Researcher: The target is a nucleotidyltransferase from Actinomycetes: MFQELLSLELPTADFVIAGSGPMLAHGIKPEIGDLDIVARGAAWKKAISLGEPVPAPLGYVEHVLFFSGNVEVLNGWFAYSVDELIEEADVFSGLNFSPLKRVLEWKTQLARKKDRADIEAIHRYLRTRT

The starting minibinder is: GSDYEVIARLAEIERRVPSFSDSEVLFAIYRAWRANSSRVRAGRISPSLRAAYQRALKALAEAVIARGLMDELEALYGMTEEEAAERLQ

Computed backbone of the complex, before any changes:
Amino acid sequence: MFQELLSLELPTADFVIAGSGPMLAHGIKPEIGDLDIVARGAAWKKAISLGEPVPAPLGYVEHVLFFSGNVEVLNGWFAYSVDELIEEADVFSGLNFSPLKRVLEWKTQLARKKDRADIEAIHRYLRTRT
Amino acid sequence: GSDYEVIARLAEIERRVPSFSDSEVLFAIYRAWRANSSRVRAGRISPSLRAAYQRALKALAEAVIARGLMDELEALYGMTEEEAAERLQ
């Protein structure tokens, strides 16, 4: 799914990988269901030139789905500033990823059954790095 | 109906969300999301109507999250309206 993302040729300065993607980058999870890409400016304009923007299920934002949903590009993320999410990002292999602190925030807020295991995994990972 | 009628209904939903049951929240967000998506795909969404959907969907989404209903909402994803109505009875 990273190769699928790269094939879109989105300007990397204008997006950040959110959702569970940072867990994959840190090696906390071996796989994830999809990549959630929060985009602005030229990256968003590129995404909507390649696919059809429609309202996302939560309704705050629009999204474009690529590759049968493996890559989701959105123009916003909860109540966060997209500019701030990009500015605070960690960089792995030339791509912006949200810090694990942010991943904990939105997984704690969502409180889905699957999020409990992810939260525990992040905490375990962070303990071994102190 | 007309954009004014839809906007008025969305504003009423936004106002009434605190009084909705969990099933009412889930069905309202599901229906509003599907209707908004349909209008966007058809090219039938004015700036005023888009704003009204965004406000109503934001209020409903906040309720879904605050009430811990994300798993229930995700289960509705991909259902027909009839299937969702039956699920939420």
């Amino acid at each position: 799914m990273f190769q699928e993302l790269l094939s879109l040729e989105l300007p990397t300065a204008d997006f950040v990988i959110a959702g569970s993607g940072p867990m994959l980058a840190h090696g906390i999870k071996p796989e994830i269901g999809d990549l959630d890409i929060v985009a602005r400016g030229a990256a968003w304009k590129k995404a909507i030139s390649l696919g059809e923007p429609v309202p996302a299920p939560l309704g705050y934002v629009e999204h474009v789905l690529f590759f049968s949903g493996n890559v989701e590009v959105l123009n916003g993320w909860f109540a966060y500033s997209v500019d701030e999410l990009i500015e605070e990002a960690d960089v792995f292999s030339g791509l912006n990823f949200s810090p694990l602190k942010r991943v904990l925030e939105w997984k704690t807020q969502l409180a889905r059954k699957k999020d409990r295991a992810d939260i525990e995994a992040i905490h375990r990972y962070l303990r071994t790095r102190t | 109906g007309s954009d004014y009628e839809v906007i008025a209904r969305l504003a009423e939903i936004e106002r009434r969300v605190p009084s909705f049951s969990d099933s009412e929240v889930l069905f309202a967000i599901y229906r509003a999301w599907r209707a908004n998506s349909s209008r966007v795909r058809a090219g039938r969404i004015s700036p005023s109507l888009r704003a009204a959907y965004q406000r109503a969907l934001k209020a409903l989404a906040e309720a879904v999250i605050a009430r811990g209903l994300m798993d229930e909402l995700e289960a509705l994803y991909g259902m027909t309206e009839e299937e969702a109505a039956e699920r939420l009875q």

Modeller: Every structure and binding outcome here is a computed prediction, not a measurement.

Researcher: Is Q54R predicted to improve on the starting binder?

Modeller: No, it is roughly equal. Q54, in the binder's third helix, only grazes target G59 and Y60. Arginine hydrogen-bonds to the Y60 backbone, but that brings no clear benefit, so the starting design remains the parent sequence.

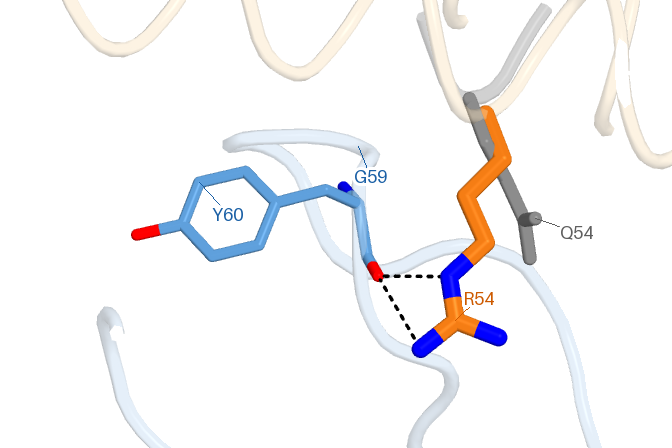
Q54R beside target G59 and Y60, with the old side chain gray, the new one orange and target residues blue. Throughout, dashed lines are the polar contacts of just the one model drawn; the discussion ignores those that don't recur across predictions.

Researcher: Is L57F+D71N worth pursuing?

Modeller: No, it is predicted to bind far worse. Binder L57 rests against target G59, while D71, in the fourth helix, touches target R112 and hydrogen-bonds to the K113 backbone. The candidate cannot be placed reliably on the target. Either the bulkier ring or the lost negative charge could be responsible.

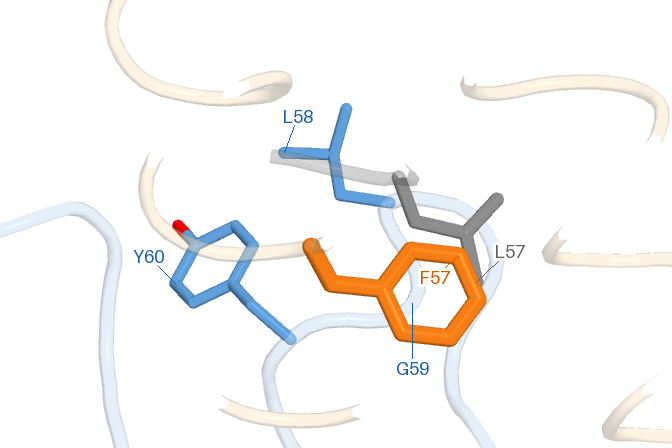
L57F with target L58, G59 and Y60.

Researcher: Does V40N+A61H make a better or a worse binder?

Modeller: A worse one, by prediction. In the second helix, V40 covers target V54 and P55, whereas polar asparagine keeps only P55. In the third, A61 touches target L58 and Y60, and histidine adds F78 and a hydrogen bond to the L58 backbone. Lost nonpolar contact may outweigh those gains, though the replacements cannot be judged separately.

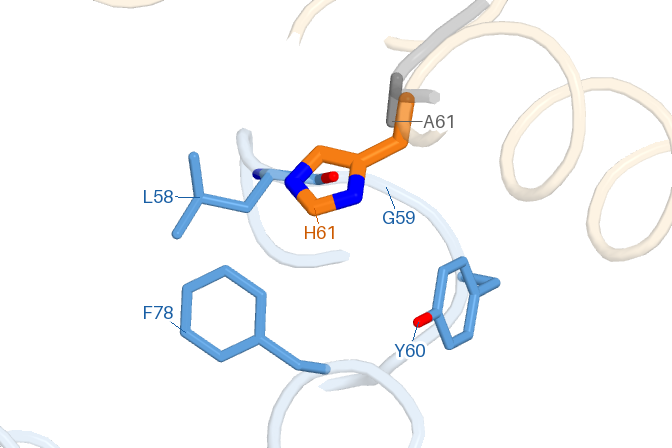
A61H with target L58, G59, Y60 and F78.

Researcher: What does K58M+D71E do to affinity?

Modeller: Predicted affinity decreases, and the binder's position becomes uncertain. Methionine removes the positive charge from binder K58, which lies against target Y60. Glutamate keeps D71's charge but lengthens it, perhaps misaligning the bond to the target K113 backbone. Either could matter.

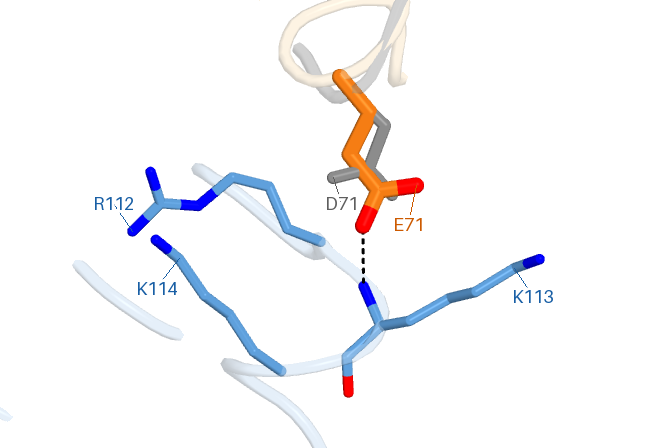
D71E with target R112, K113 and K114.

Researcher: Is binding impaired by R41L+A61V?

Modeller: Yes, predicted binding is impaired. Binder R41 originally touches target V54, and A61 sits against target L58 and Y60. Branched valine may fit that spot awkwardly, but there is no dependable model of the complex to show which replacement hurts.

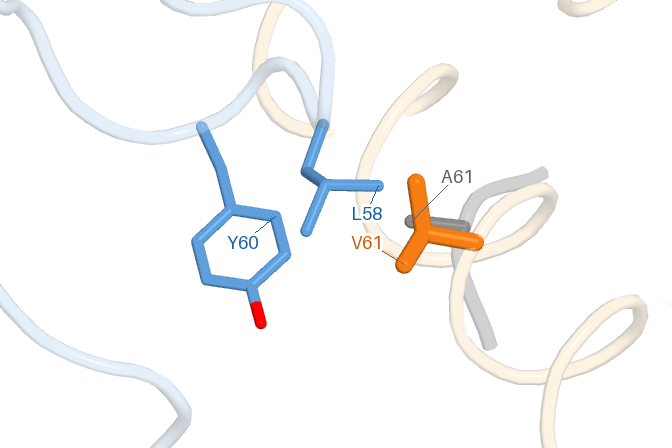
A61V with target L58 and Y60.

Researcher: Is N36W+A61Q an improvement on the parent sequence?

Modeller: Yes, a predicted improvement. N36, in the second helix, touches only target P55, while tryptophan's broad ring also reaches Y60 and E62. Glutamine keeps alanine's contacts and hydrogen-bonds to the backbone of target L58 and G59. Binder Q54 and L57 now lean on Y60 too. Fuller coverage of this loop plausibly explains the gain, with the credit undivided. This becomes the parent sequence.

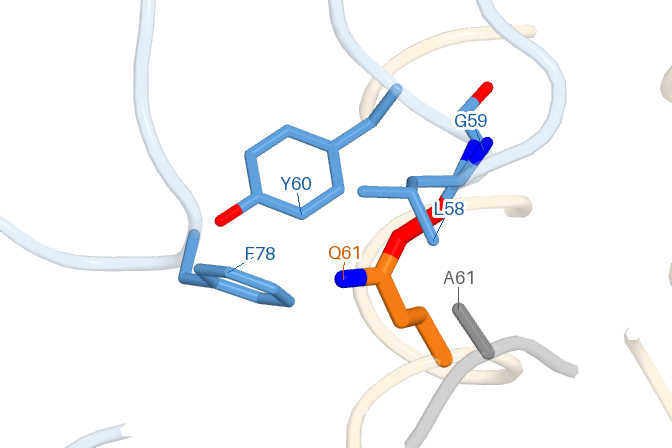
A61Q with target L58, G59, Y60 and F78.

Researcher: Is W33L worth pursuing?

Modeller: No, it is expected to bind much worse. W33, in the second helix, lies along target P55, A56 and P57, hydrogen-bonding to the backbone of P55 and A56. Leucine still touches the prolines, but its side chain cannot donate a hydrogen bond. Neighbouring contacts rearrange, and binder W36 and Q54 lose target Y60. Tryptophan's combination of a flat ring and an NH group seems to anchor the loop.

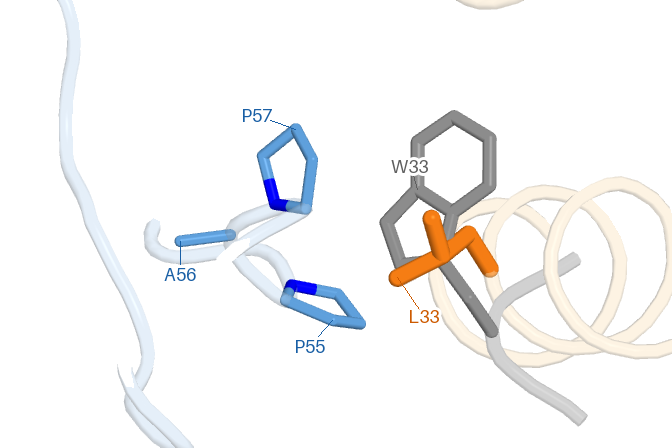
W33L with target P55, A56 and P57.

Researcher: Does R41D+Q54E give a better or a worse binder?

Modeller: A far worse one in the prediction, with no trustworthy bound arrangement. Binder R41 has no consistent target contact in this parent sequence, and Q54 rests on target Y60. Both become acidic, so repulsion from nearby acids such as target E62 is possible, though the contacts cannot establish it.

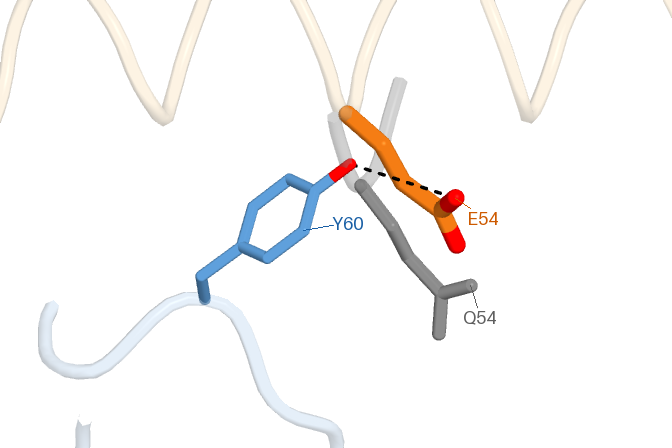
Q54E with target Y60.

Researcher: How does K58H affect affinity?

Modeller: Predicted affinity falls sharply. Histidine touches target Y60 as lysine does, and binder Q61 even gains backbone hydrogen bonds. However, binder W36 and Q54 lose Y60, and W33 loses its bond to target A56. A shorter, mostly neutral ring may support the tyrosine less well than a long, positively charged chain.

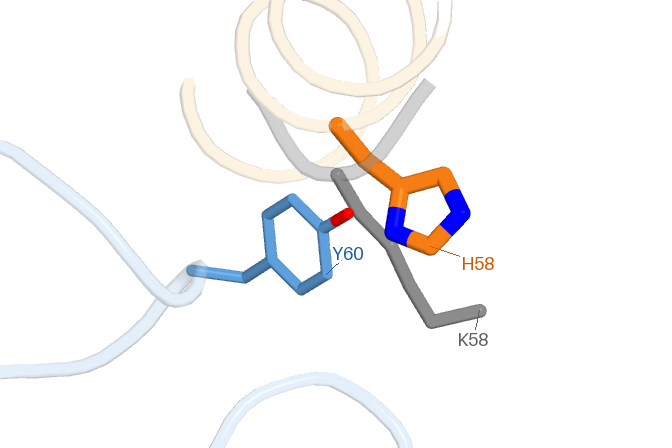
K58H with target Y60.

Researcher: Does I65V+Y77F impair binding?

Modeller: Yes, according to the prediction. I65, in the third helix, touches target F78, Q109 and L110, and the smaller valine keeps only Q109. Y77, in a binder loop, hydrogen-bonds to the target P57 backbone, while phenylalanine, lacking the hydroxyl, merely rests on that proline. Binder W36 and Q54 also lose target Y60. Either trimmed side chain could loosen the fit.

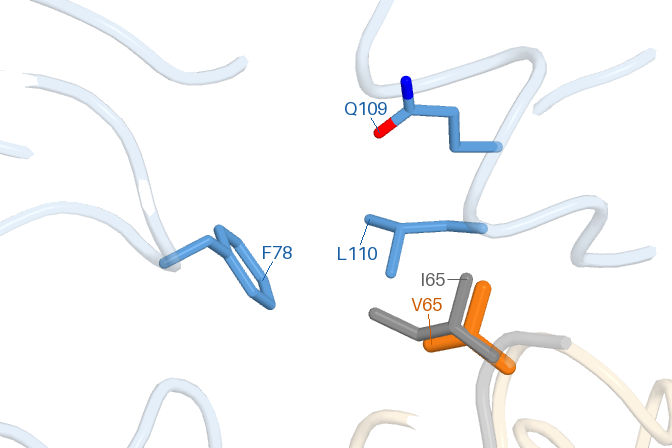
I65V with target F78, Q109 and L110.

Researcher: Is W36M+Y77W predicted to improve on the parent sequence?

Modeller: No, it is a large step backward. Methionine keeps target P55 but gives up Y60 and E62. Tryptophan at binder position 77 stays against target P57 without tyrosine's hydrogen bond. Binder R41 regains target V54, while Q54 loses Y60. Reduced coverage of the loop is a likely cause, but neither replacement is isolated.

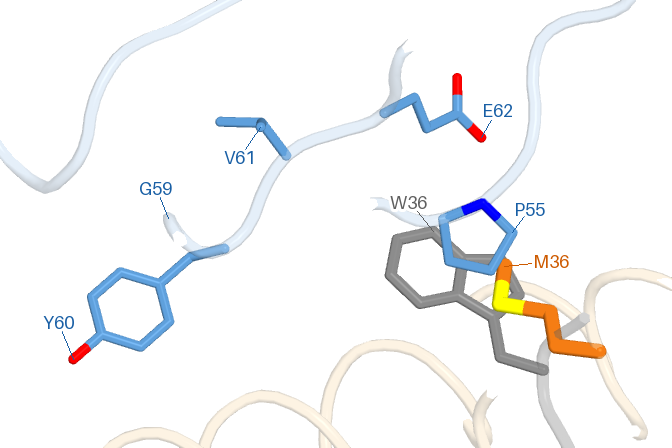
W36M with target P55, G59, Y60, V61 and E62.

Researcher: Is D71N+E74Q worth pursuing?

Modeller: No, modelled binding is worse. In the fourth helix, D71 bonds to the target K113 backbone and E74 forms a salt bridge with target R112. The neutral amides lose both interactions and only brush the region from L110 to R112. Binder L73 picks up target L58, apparently too little to compensate. This basic patch seems to prefer acidic partners.

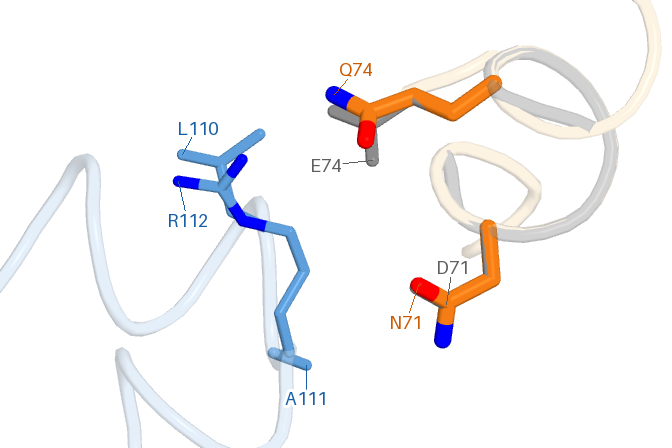
D71N+E74Q with target L110, A111 and R112, with the old binder laid onto the new pose.

Researcher: Does Q61R make a better or a worse binder?

Modeller: A much worse one, as computed. Arginine keeps its contact and backbone bond with target L58, but loses the G59 bond and the Y60 contact. Elsewhere, binder W33 loses its bond to target A56, W36 leaves target E62, and L57 leaves Y60. The longer, charged chain probably fits poorly where glutamine's neutral amide is accommodated.

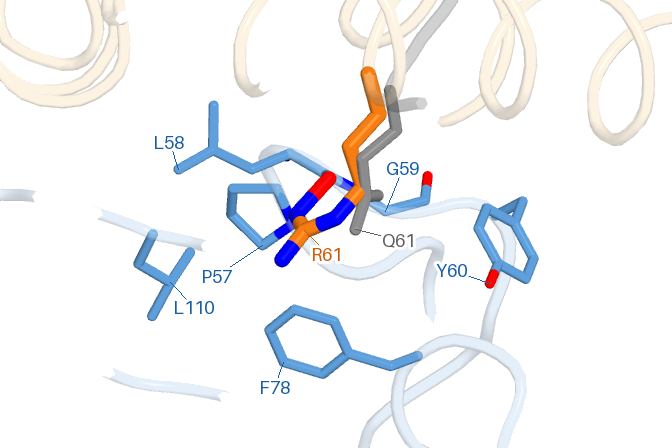
Q61R with target P57, L58, G59, Y60, F78 and L110.

Researcher: What is the effect of E5D+E62Q on affinity?

Modeller: Predicted affinity increases. Binder positions 5 and 62, in the first and third helices, make no lasting target contact before or after, so the contacts do not explain it. Both replacements pass into the new parent sequence.

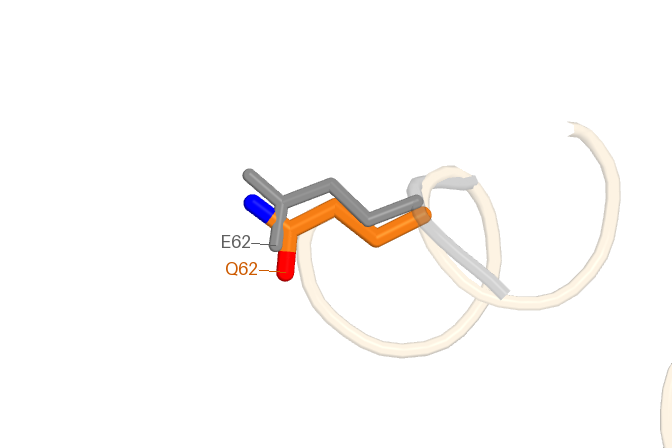
Binder replacement E62Q, with no target residue close enough to be drawn.

Researcher: Is binding impaired by K58R?

Modeller: Not at all, it is predicted to be enhanced. Arginine lies against target Y60 as lysine does, although binder W33 loses its contact and hydrogen bond with target P55. The flat, charged end of arginine may suit the aromatic ring better. A preference for a long cation would also fit the histidine and methionine candidates. K58R joins the parent sequence.

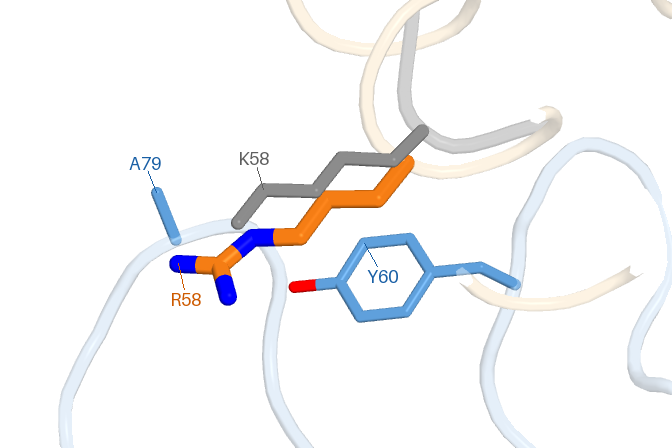
K58R with target Y60 and A79.

Researcher: Is I29H+E74L an improvement on the parent sequence?

Modeller: No, the prediction is a major step backward. I29, in the second helix, meets target L58, whereas the more polar histidine only skims P57. E74 now forms salt bridges with target R112 and K114, and leucine trades them for contact with L58. Binder Q61 and M70 also gain L58, but L73 loses it and W36 loses target E62. Extra nonpolar contact apparently cannot offset the losses, though either replacement may dominate.

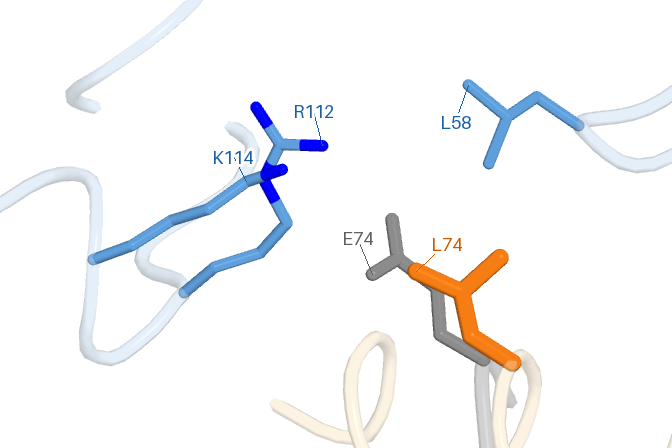
E74L with target L58, R112 and K114.

Researcher: Which design is best overall?

Modeller: The one carrying E5D+N36W+K58R+A61Q+E62Q. It is predicted to bind far better than the start, with a confidently modelled interface: GSDYDVIARLAEIERRVPSFSDSEVLFAIYRAWRAWSSRVRAGRISPSLRAAYQRALRALQQAVIARGLMDELEALYGMTEEEAAERLQ

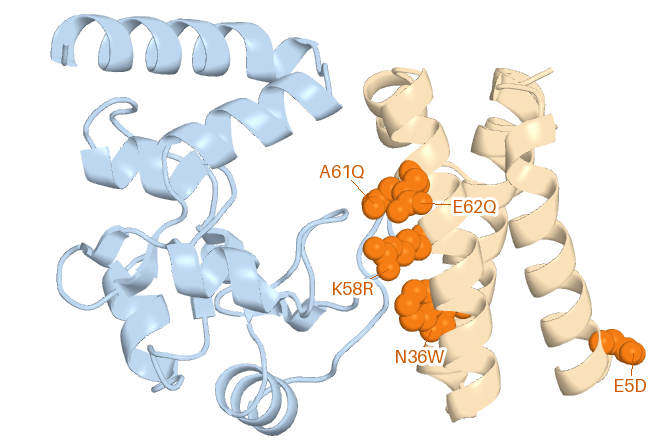
The whole final complex, with the target pale blue, the binder pale orange and side chains that differ from the start as orange spheres.

Researcher: What does this target want from a binder?

Modeller: The predictions favor close coverage of the target loop from P55 to E62. On the binder, that means tryptophan at 33 for ring contact and backbone bonding, a broad aromatic at 36, and arginine at 58 and neutral glutamine at 61 against target Y60. Binder L57 and Q54 also meet that tyrosine, and R50 forms a salt bridge with target E62.

They also favor keeping nonpolar partners in place: binder I29, L73 and Y77 around target L58, V40 on P55, and I65 and M70 around L110. Binder D71 and E74 supply acids for the basic stretch from target R112 to K114. Much of this rests on paired replacements or contacts alone, so individual contributions are uncertain.

The clearest changes to avoid are leucine at binder position 33, histidine at 58 and arginine at 61, each predicted to be very costly alone. Neutralizing the acids at 71 and 74 together, or adding acids at 41 and 54 together, is also disfavored. A new hydrogen bond is not enough by itself, especially when the surrounding contacts with target Y60 are lost.